The target is ClpS, the ATP-dependent Clp protease adapter protein from Rhizobiaceae.

Target sequence: MANDTTLKPTTKPKLERPKLYKVMLLNDDYTPREFVIMVLKAVFRMSEEAGYRVMMTAHKMGTSVVMVAAKDIAETKAQEAVDLAKAADFPLMFITEPEE

Starting antibody Fv, with heavy (HC) and light (LC) chains each numbered sequentially: VH: QVQLQQSDAELVKPGASVKISCKASGYTYTSRYMHWAKQKPEQGLEWIGYIDFRNGETKYNEKFKGKATLTADKSSSTAYMQLNSLTSEDSAVYFCKRSVKSHWGQGTTLTVSS VL: DIQMTQSPASLSVSVGETVTITCRASENVKFVVAWYQQKQGKSPQLLVYAALLLGDGVPSRFSGSGSGTQYSLKINSLQSEDFGSYYCQHLGNDPSTFGGGTRLEIK

Folding the sequences together gives this model.
């Protein structure tokens, strides 16, 4: 008889949280401190004080979190910073990884 | 102490080729990129391209593709630019430049005389 | 290609004056701008890189500023050794391009 088994939604739609990504500054021994701080201020809109703390954390721990954002924003900002370092021919590196 | 030393001035005939060298010395940090630029008398600067000492990758201004060939010898820290099929329009001073701290070579004057 | 429109093309000023030279990029170059000084018969020398940072040994009377498409080089309290030609360059896209240059002459 009725195969009017309408496909019921199995569950209520879940509210999906946007997946967030960290932008990470990697320490290196060659890039001048003034350049690192300029990048953090110009690309990531940090205060000079916050930029100094991020730089010092990378120096001490090997890496430092610069920002947390949606994937496209995080990748765009990381690439902007890397391109600026490439133009100046410094090995300064920013990477992205999932926050989880 | 940091220097980019270019080869001597060249006087050549149309149709010839020339190879200009640029040797880097005195650096404590070896940058990857060597750039080249052209400047005709009383004119501005034109970017020719770069070579990456690490992997040999090159990039060229489209105007100079086929005209210029960039190579490098990592062991001697020397970059080379060969210019082919020379005409009077190639008469200029040619500069090499490292990007880190933007040191420039002294320039190599090329005169193509028919 | 990104074009760099540099102005003024020439400038006649006296020692002690403040000078500003500008470059307008045809699109956002995101601070990837350098400024050079060139004396007649000499190689260019770096003044400013990454739009904002002074090169080694460059006097503090020089400064760079700008963002996006508008960048400037400022020379405070001009000295006699500052006369010559000035060029901007973007390095953020292939091909890199130079501005047309600014000849700075003594009045």
């Amino acid at each position: 008889m009725a195969n009017d088994t309408t496909l019921k939604p199995t569950t209520k739609p879940k509210l999906e949280r946007p997946k967030l990504y960290k932008v990470m500054l990697l320490n290196d021994d060659y890039t001048p401190r003034e350049f690192v701080i300029m990048v953090l201020k110009a690309v990531f809109r940090m205060s000079e004080e916050a930029g100094y703390r991020v730089m010092m954390t990378a120096h001490k721990m090997g890496t430092s979190v610069v920002m947390v954002a949606a994937k496209d924003i995080a990748e765009t900002k990381a690439q902007e910073a890397v391109d600026l370092a490439k133009a100046a021919d410094f090995p300064l590196m920013f990477i992205t990884e999932p926050e989880e | 102490q940091v220097q980019l030393q270019q080869s001597d001035a060249e006087l050549v005939k149309p149709g010839a080729s020339v190879k200009i060298s640029c040797k880097a010395s005195g650096y404590t940090y070896t940058s990857r990129y060597m750039h080249w630029a052209k400047q005709k008398p009383e004119q501005g600067l034109e970017w020719i391209g770069y070579i990456d000492f690490r992997n040999g990758e090159t990039k060229y201004n489209e105007k100079f593709k086929g005209k210029a060939t960039l190579t490098a010898d990592k062991s001697s820290s020397t970059a080379y630019m060969q210019l082919n099929s020379l005409t009077s329009e190639d008469s200029a001073v040619y500069f090499c430049k490292r990007s880190v701290k933007s040191h420039w070579g002294q320039g190599t004057t090329l005169t193509v005389s028919s | 290609d990104i074009q760099m429109t540099q102005s003024p093309a020439s400038l006649s000023v006296s020692v002690g004056e403040t000078v500003t030279i500008t470059c307008r990029a045809s699109e956002n170059v995101k601070f990837v701008v350098a400024w050079y000084q060139q004396k007649q018969g000499k190689s260019p020398q770096l003044l400013v890189y990454a739009a904002l940072l002074l090169g080694d040994g460059v006097p503090s009377r020089f400064s760079g500023s700008g963002s996006g498409t508008q960048y400037s080089l400022k020379i405070n309290s001009l000295q006699s050794e500052d006369f010559g030609s000035y060029y901007c360059q973007h390095l953020g896209n292939d091909p890199s391009t130079f501005g047309g240059g600014t000849r700075l002459e003594i009045k």

All structures and binding effects here are computed estimates, and none has been tested experimentally.

The LC L91F variant is predicted to bind the target worse than the starting design. LC Leu91 only grazes target Ala87, and with phenylalanine there the complex cannot be modeled reliably, so the cause is unclear.

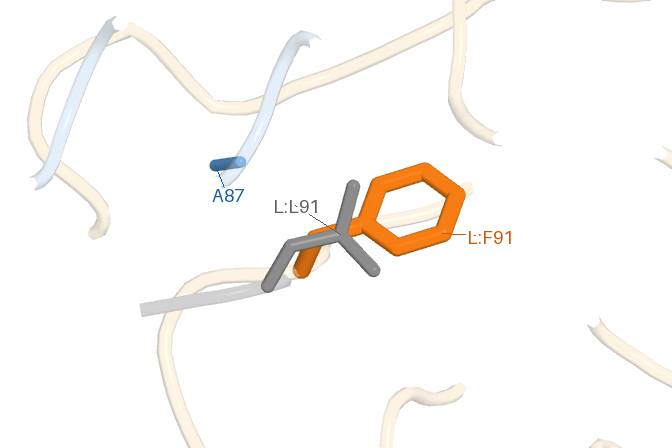
LC L91F beside target Ala87, with the old side chain in gray, the new one in orange and target residues in blue. Dashes in these pictures mark polar contacts in a single prediction; a bond that most other predictions lack is treated as absent in the text.

Where HC Y29L is made, predicted affinity climbs. HC Tyr29 rests on target Tyr30 and Pro91, whereas leucine keeps only Tyr30. HC Thr30 takes over Pro91, and LC Tyr49 gains a hydrogen bond to target Glu34. The smaller side chain may let the binder settle more favorably. This candidate becomes the baseline.

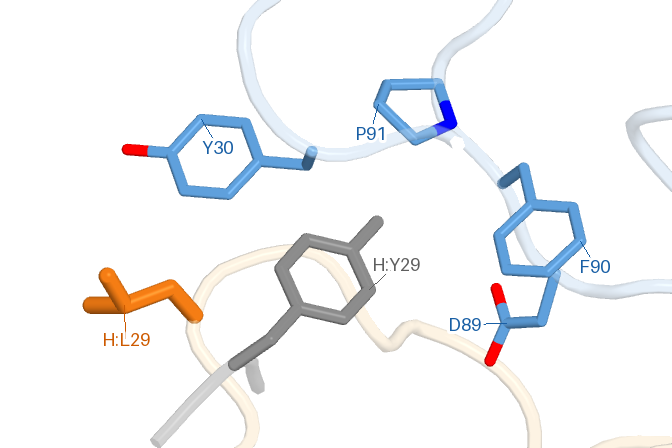
HC Y29L with target Tyr30, Asp89, Phe90 and Pro91.

In silico, LC F31W should raise affinity for the target. LC Phe31 lies against target Ala42 and Leu84, and tryptophan keeps both while reaching Met38 and Val43. The broader ring probably covers this nonpolar helical surface more fully. The substitution joins the baseline.

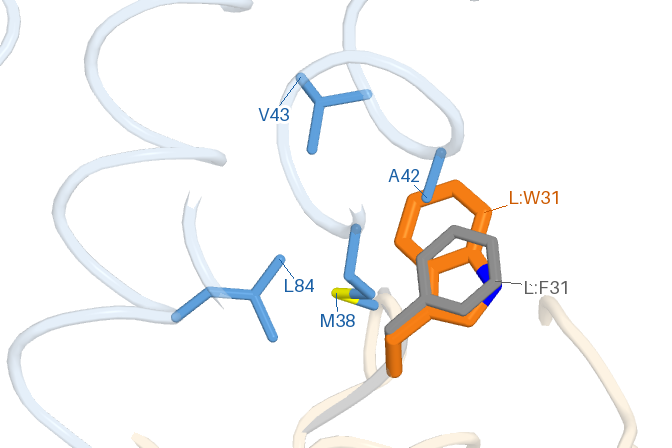
LC F31W with target Met38, Ala42, Val43 and Leu84.

Looking at HC R32G, the predicted binding verdict is strongly unfavorable. HC Arg32 makes a backbone hydrogen bond with target Asp89, and the glycine candidate yields no dependable bound structure. Glycine could make the same bond in principle, so its flexibility or the missing side chain may unsettle the loop. Arginine stays.

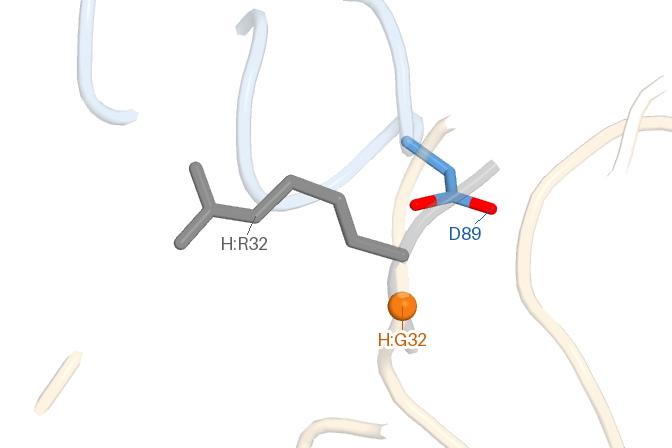
HC R32G near target Asp89.

The LC A50L variant is predicted to bind far worse. LC Ala50 sits against target Phe35 and Met38, and with leucine the binder's placement becomes uncertain. The space probably fits a methyl group and little more, so alanine is retained.

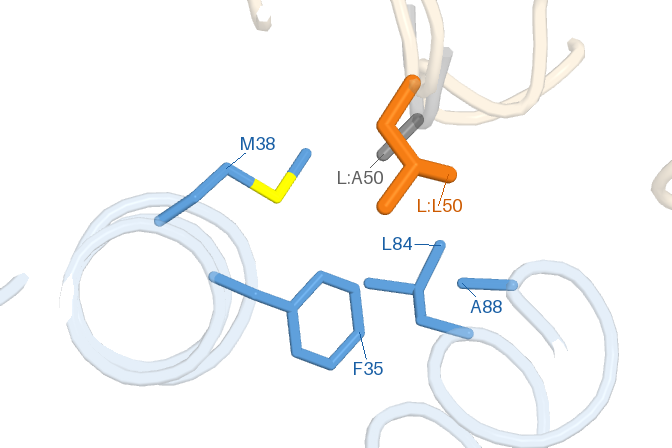
LC A50L with target Phe35, Met38, Leu84 and Ala88.

Where HC V100A is made, modeled affinity rises. HC Val100 leans on target Ala88. Alanine instead forms a backbone-to-backbone hydrogen bond with that residue and packs against target Asp89 and Phe90. Removing the branched side chain seems to let the main chains approach each other. The baseline adopts it.

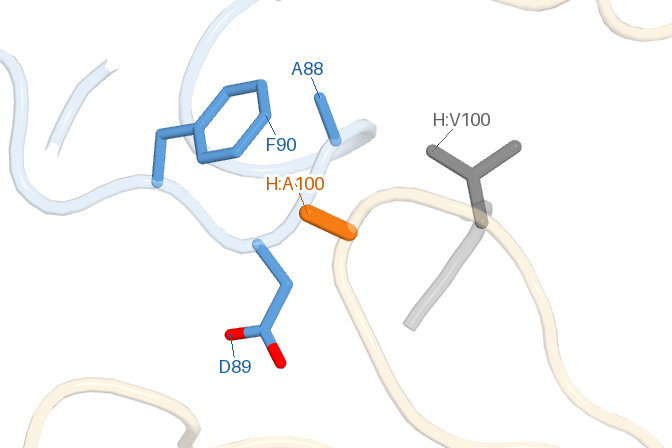
HC V100A with target Ala88, Asp89 and Phe90, the old binder superimposed on the new pose.

In silico, combining HC S31Y, HC Y50F and LC A50P should lower affinity sharply. The HC substitutions remove hydrogen bonds from Ser31 to target Asp89 and from Tyr50 to target Lys86, and neither replacement holds a lasting contact. LC Pro50 keeps target Phe35 and Met38 and adds Leu84.

Elsewhere, HC Lys101 gains target Ala88 and LC Tyr49 bonds to the target Leu84 backbone, but HC Thr30 leaves target Tyr30 and Pro91, and HC Arg32 loses its bond to Asp89. The lost polar contacts plausibly matter, though no single substitution can be blamed. None is kept.

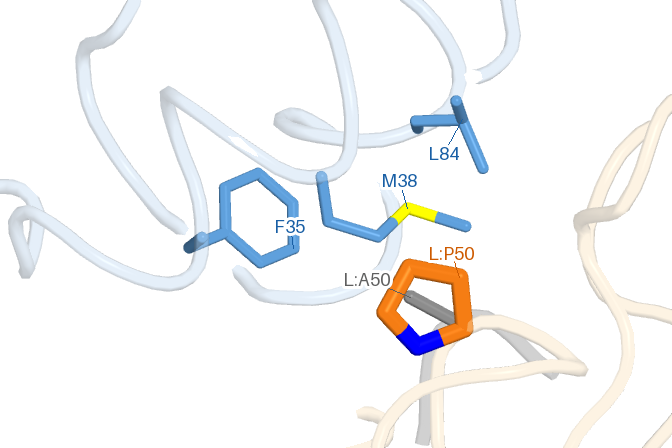
LC A50P with target Phe35, Met38 and Leu84.

For HC K101W, the computed binding verdict is unfavorable. HC Lys101 only brushes target Glu34 and Ala88, while tryptophan packs on Ala87 and Ala88. The added packing does not explain the decline, although losing a positive charge near acidic Glu34 might contribute. The baseline is unchanged.

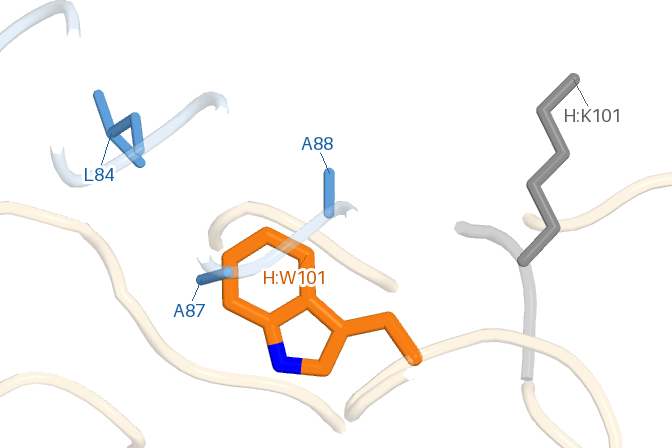
HC K101W with target Leu84, Ala87 and Ala88, the old binder superimposed on the new pose.

The LC L91F variant, made this time on the current baseline, is again predicted to bind worse. Both leucine and phenylalanine now rest on target Ala87, so the contacts offer no clear reason. The ring brings no new partner, and leucine stays.

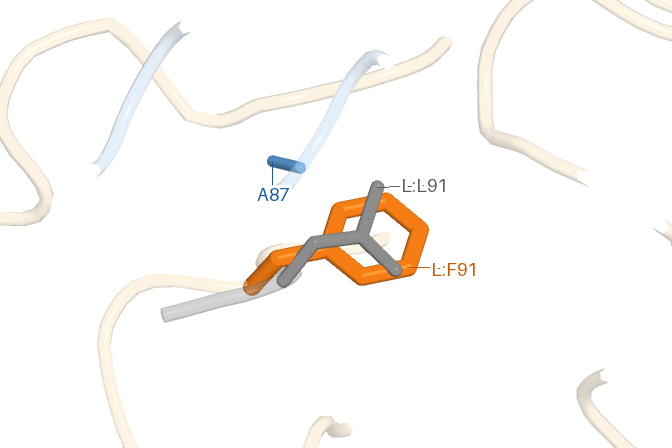
LC L91F against target Ala87.

Where LC K30Y is made, predicted affinity drops steeply. Both side chains lie against target Glu80, but only lysine complements its negative charge, as its salt bridge in the starting design illustrates. Losing that attraction is the likely cost, and the candidate is set aside.

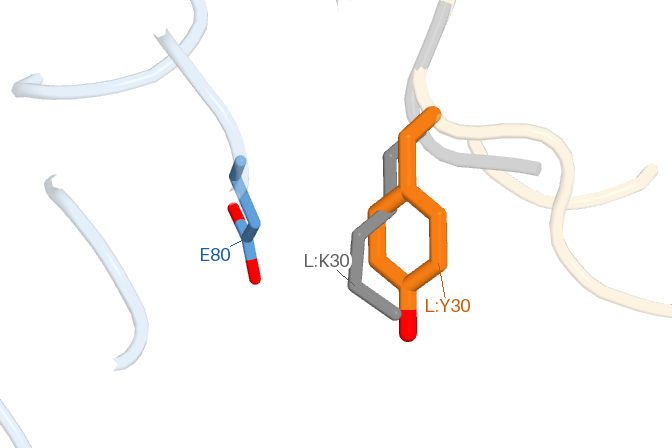
LC K30Y beside target Glu80.

In silico, HC S31F, LC L52F and LC L54N together should lower affinity. HC Phe31 gives up the serine's hydrogen bond and scarcely reaches target Asp89. LC Phe52 meets target Met38 as leucine does, and LC position 54 remains marginal to target Glu34. HC Arg98 gains a salt bridge with Asp89, but HC Tyr33 stops packing on that residue and HC Thr30 loses target Tyr30 and Pro91. The individual effects cannot be separated, and all are dropped.

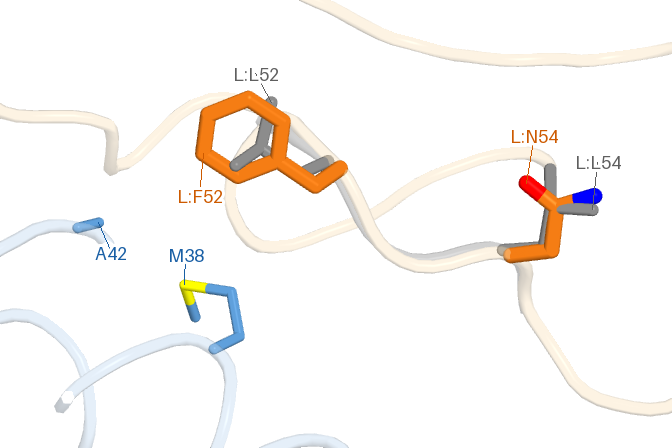
LC L52F and L54N with target Met38 and Ala42.

Looking at HC S31K, the predicted binding verdict is unfavorable. Despite its complementary charge, lysine makes only glancing contact with target Asp89, and the serine's hydrogen bond disappears. Tyrosine and phenylalanine also lose this bond, suggesting that a short hydroxyl side chain fits the geometry better. Serine is retained.

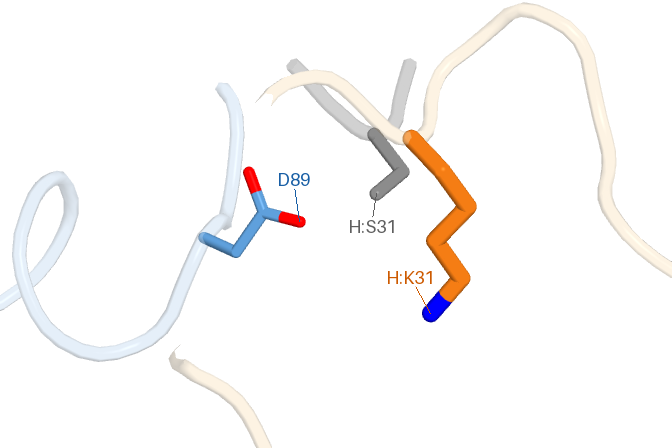
HC S31K near target Asp89.

The HC Y33K variant is expected to bind much worse. HC Tyr33 packs against target Lys86 and Asp89, whereas lysine finds no stable partner, and HC Thr30 also loses target Pro91. A flexible, charged chain probably cannot replace the flat ring, and Lys86 may repel it. Tyrosine stays.

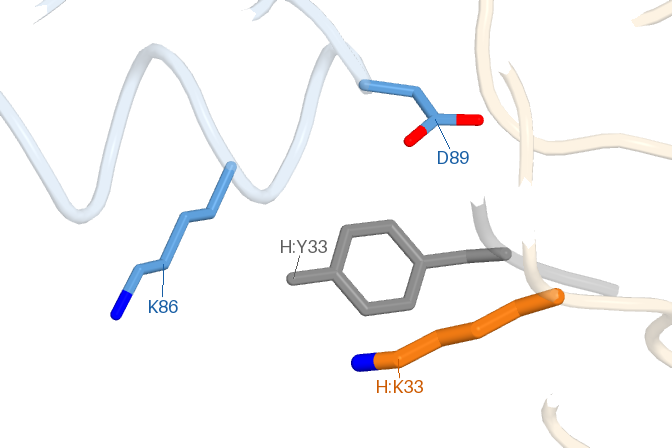
HC Y33K with target Lys86 and Asp89.

Where LC L53V is made, modeled affinity falls substantially. Valine keeps the leucine's contacts with target Phe35 and Met38 and adds Glu34, but LC Asp56 now lies close to that same glutamate. The shorter side chain may draw these negative charges together. The baseline keeps leucine.

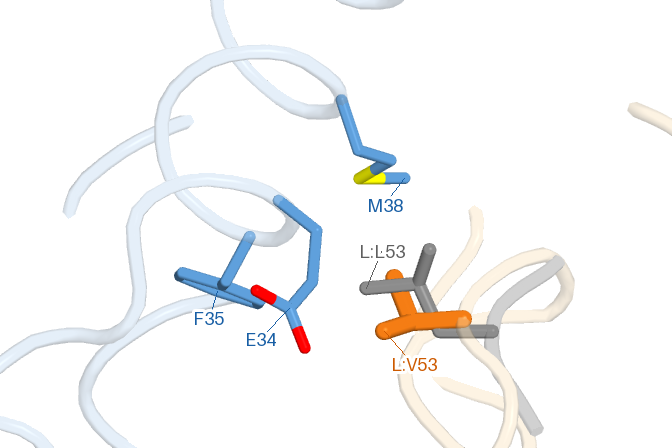
LC L53V with target Glu34, Phe35 and Met38.

In silico, HC S102E, LC V32N and LC G92F together should raise affinity. LC Val32 touches target Leu84 and Ala87, while asparagine keeps only Leu84. Neither HC position 102 nor LC position 92 engages the target consistently, before or after. The contacts leave the gain unexplained, and no one substitution can take credit. All three enter the baseline.

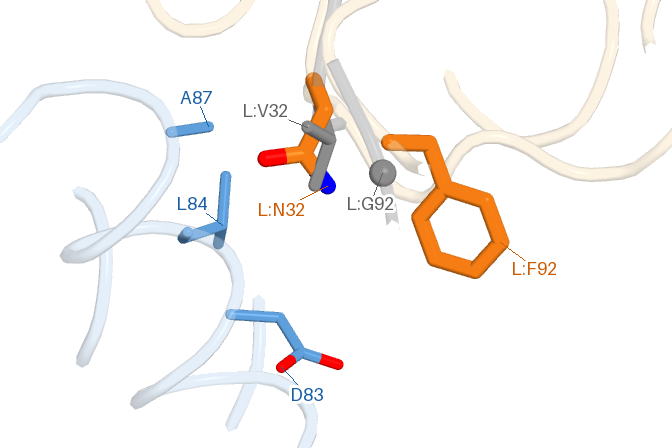
LC V32N and G92F with target Asp83, Leu84 and Ala87.

For HC S99W, the computed binding verdict is strongly unfavorable. HC Ser99 sits against target Asp89, while tryptophan instead packs on Ala87 and hydrogen bonds to its backbone. HC Tyr33 loses its backbone bond to Asp89, and HC Thr30 loses target Pro91. The bulky ring appears to displace the neighboring HC loop, so serine stays.

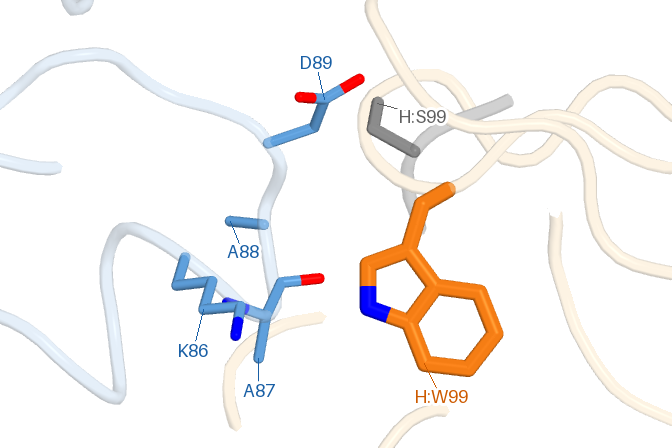
HC S99W with target Lys86, Ala87, Ala88 and Asp89.

The best design carries HC Y29L, V100A and S102E with LC F31W, V32N and G92F. It is predicted to bind far better than the starting design, with a confidently modeled interface.

Final sequence: VH: QVQLQQSDAELVKPGASVKISCKASGYTLTSRYMHWAKQKPEQGLEWIGYIDFRNGETKYNEKFKGKATLTADKSSSTAYMQLNSLTSEDSAVYFCKRSAKEHWGQGTTLTVSS VL: DIQMTQSPASLSVSVGETVTITCRASENVKWNVAWYQQKQGKSPQLLVYAALLLGDGVPSRFSGSGSGTQYSLKINSLQSEDFGSYYCQHLFNDPSTFGGGTRLEIK

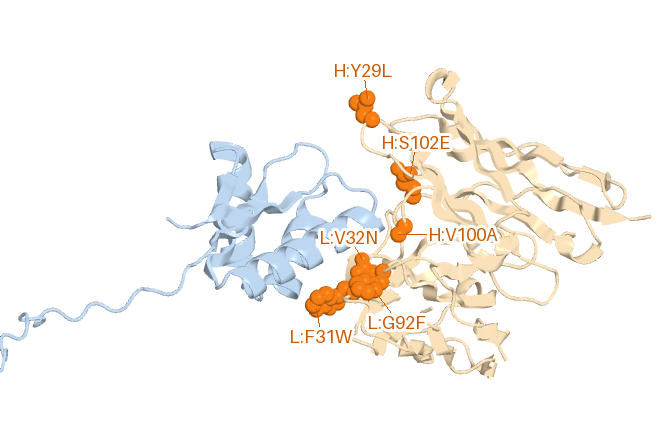
The whole final complex, with the target in pale blue, the binder in pale orange and side chains that differ from the start as orange spheres.

On the target's helices, the predictions favor closely fitted nonpolar side chains: a broad aromatic ring at LC Trp31 over Met38, Ala42, Val43 and Leu84, and LC Ala50 and Leu53 against Phe35 and Met38. LC Leu52 adds to the cover on Met38, while LC Tyr49 packs on target Phe35 and Phe90 and hydrogen bonds to Glu34. Target Glu80 favors a positive partner, supplied by LC Lys30.

Around target Asp89, the predictions favor backbone hydrogen bonds from HC Arg32 and Tyr33, with the latter's ring against Lys86 and Asp89, and small side chains at HC positions 31, 99 and 100. Leucine is preferred to tyrosine at HC position 29, with HC Thr30 covering target Tyr30 and Pro91. The models argue against extra bulk at LC positions 50 and 91 or HC positions 99 and 101, against glycine at HC position 32, and against shortening LC Leu53, which brings an acidic group near target Glu34. New contacts are a poor trade when they disturb the hold on Asp89 and Pro91.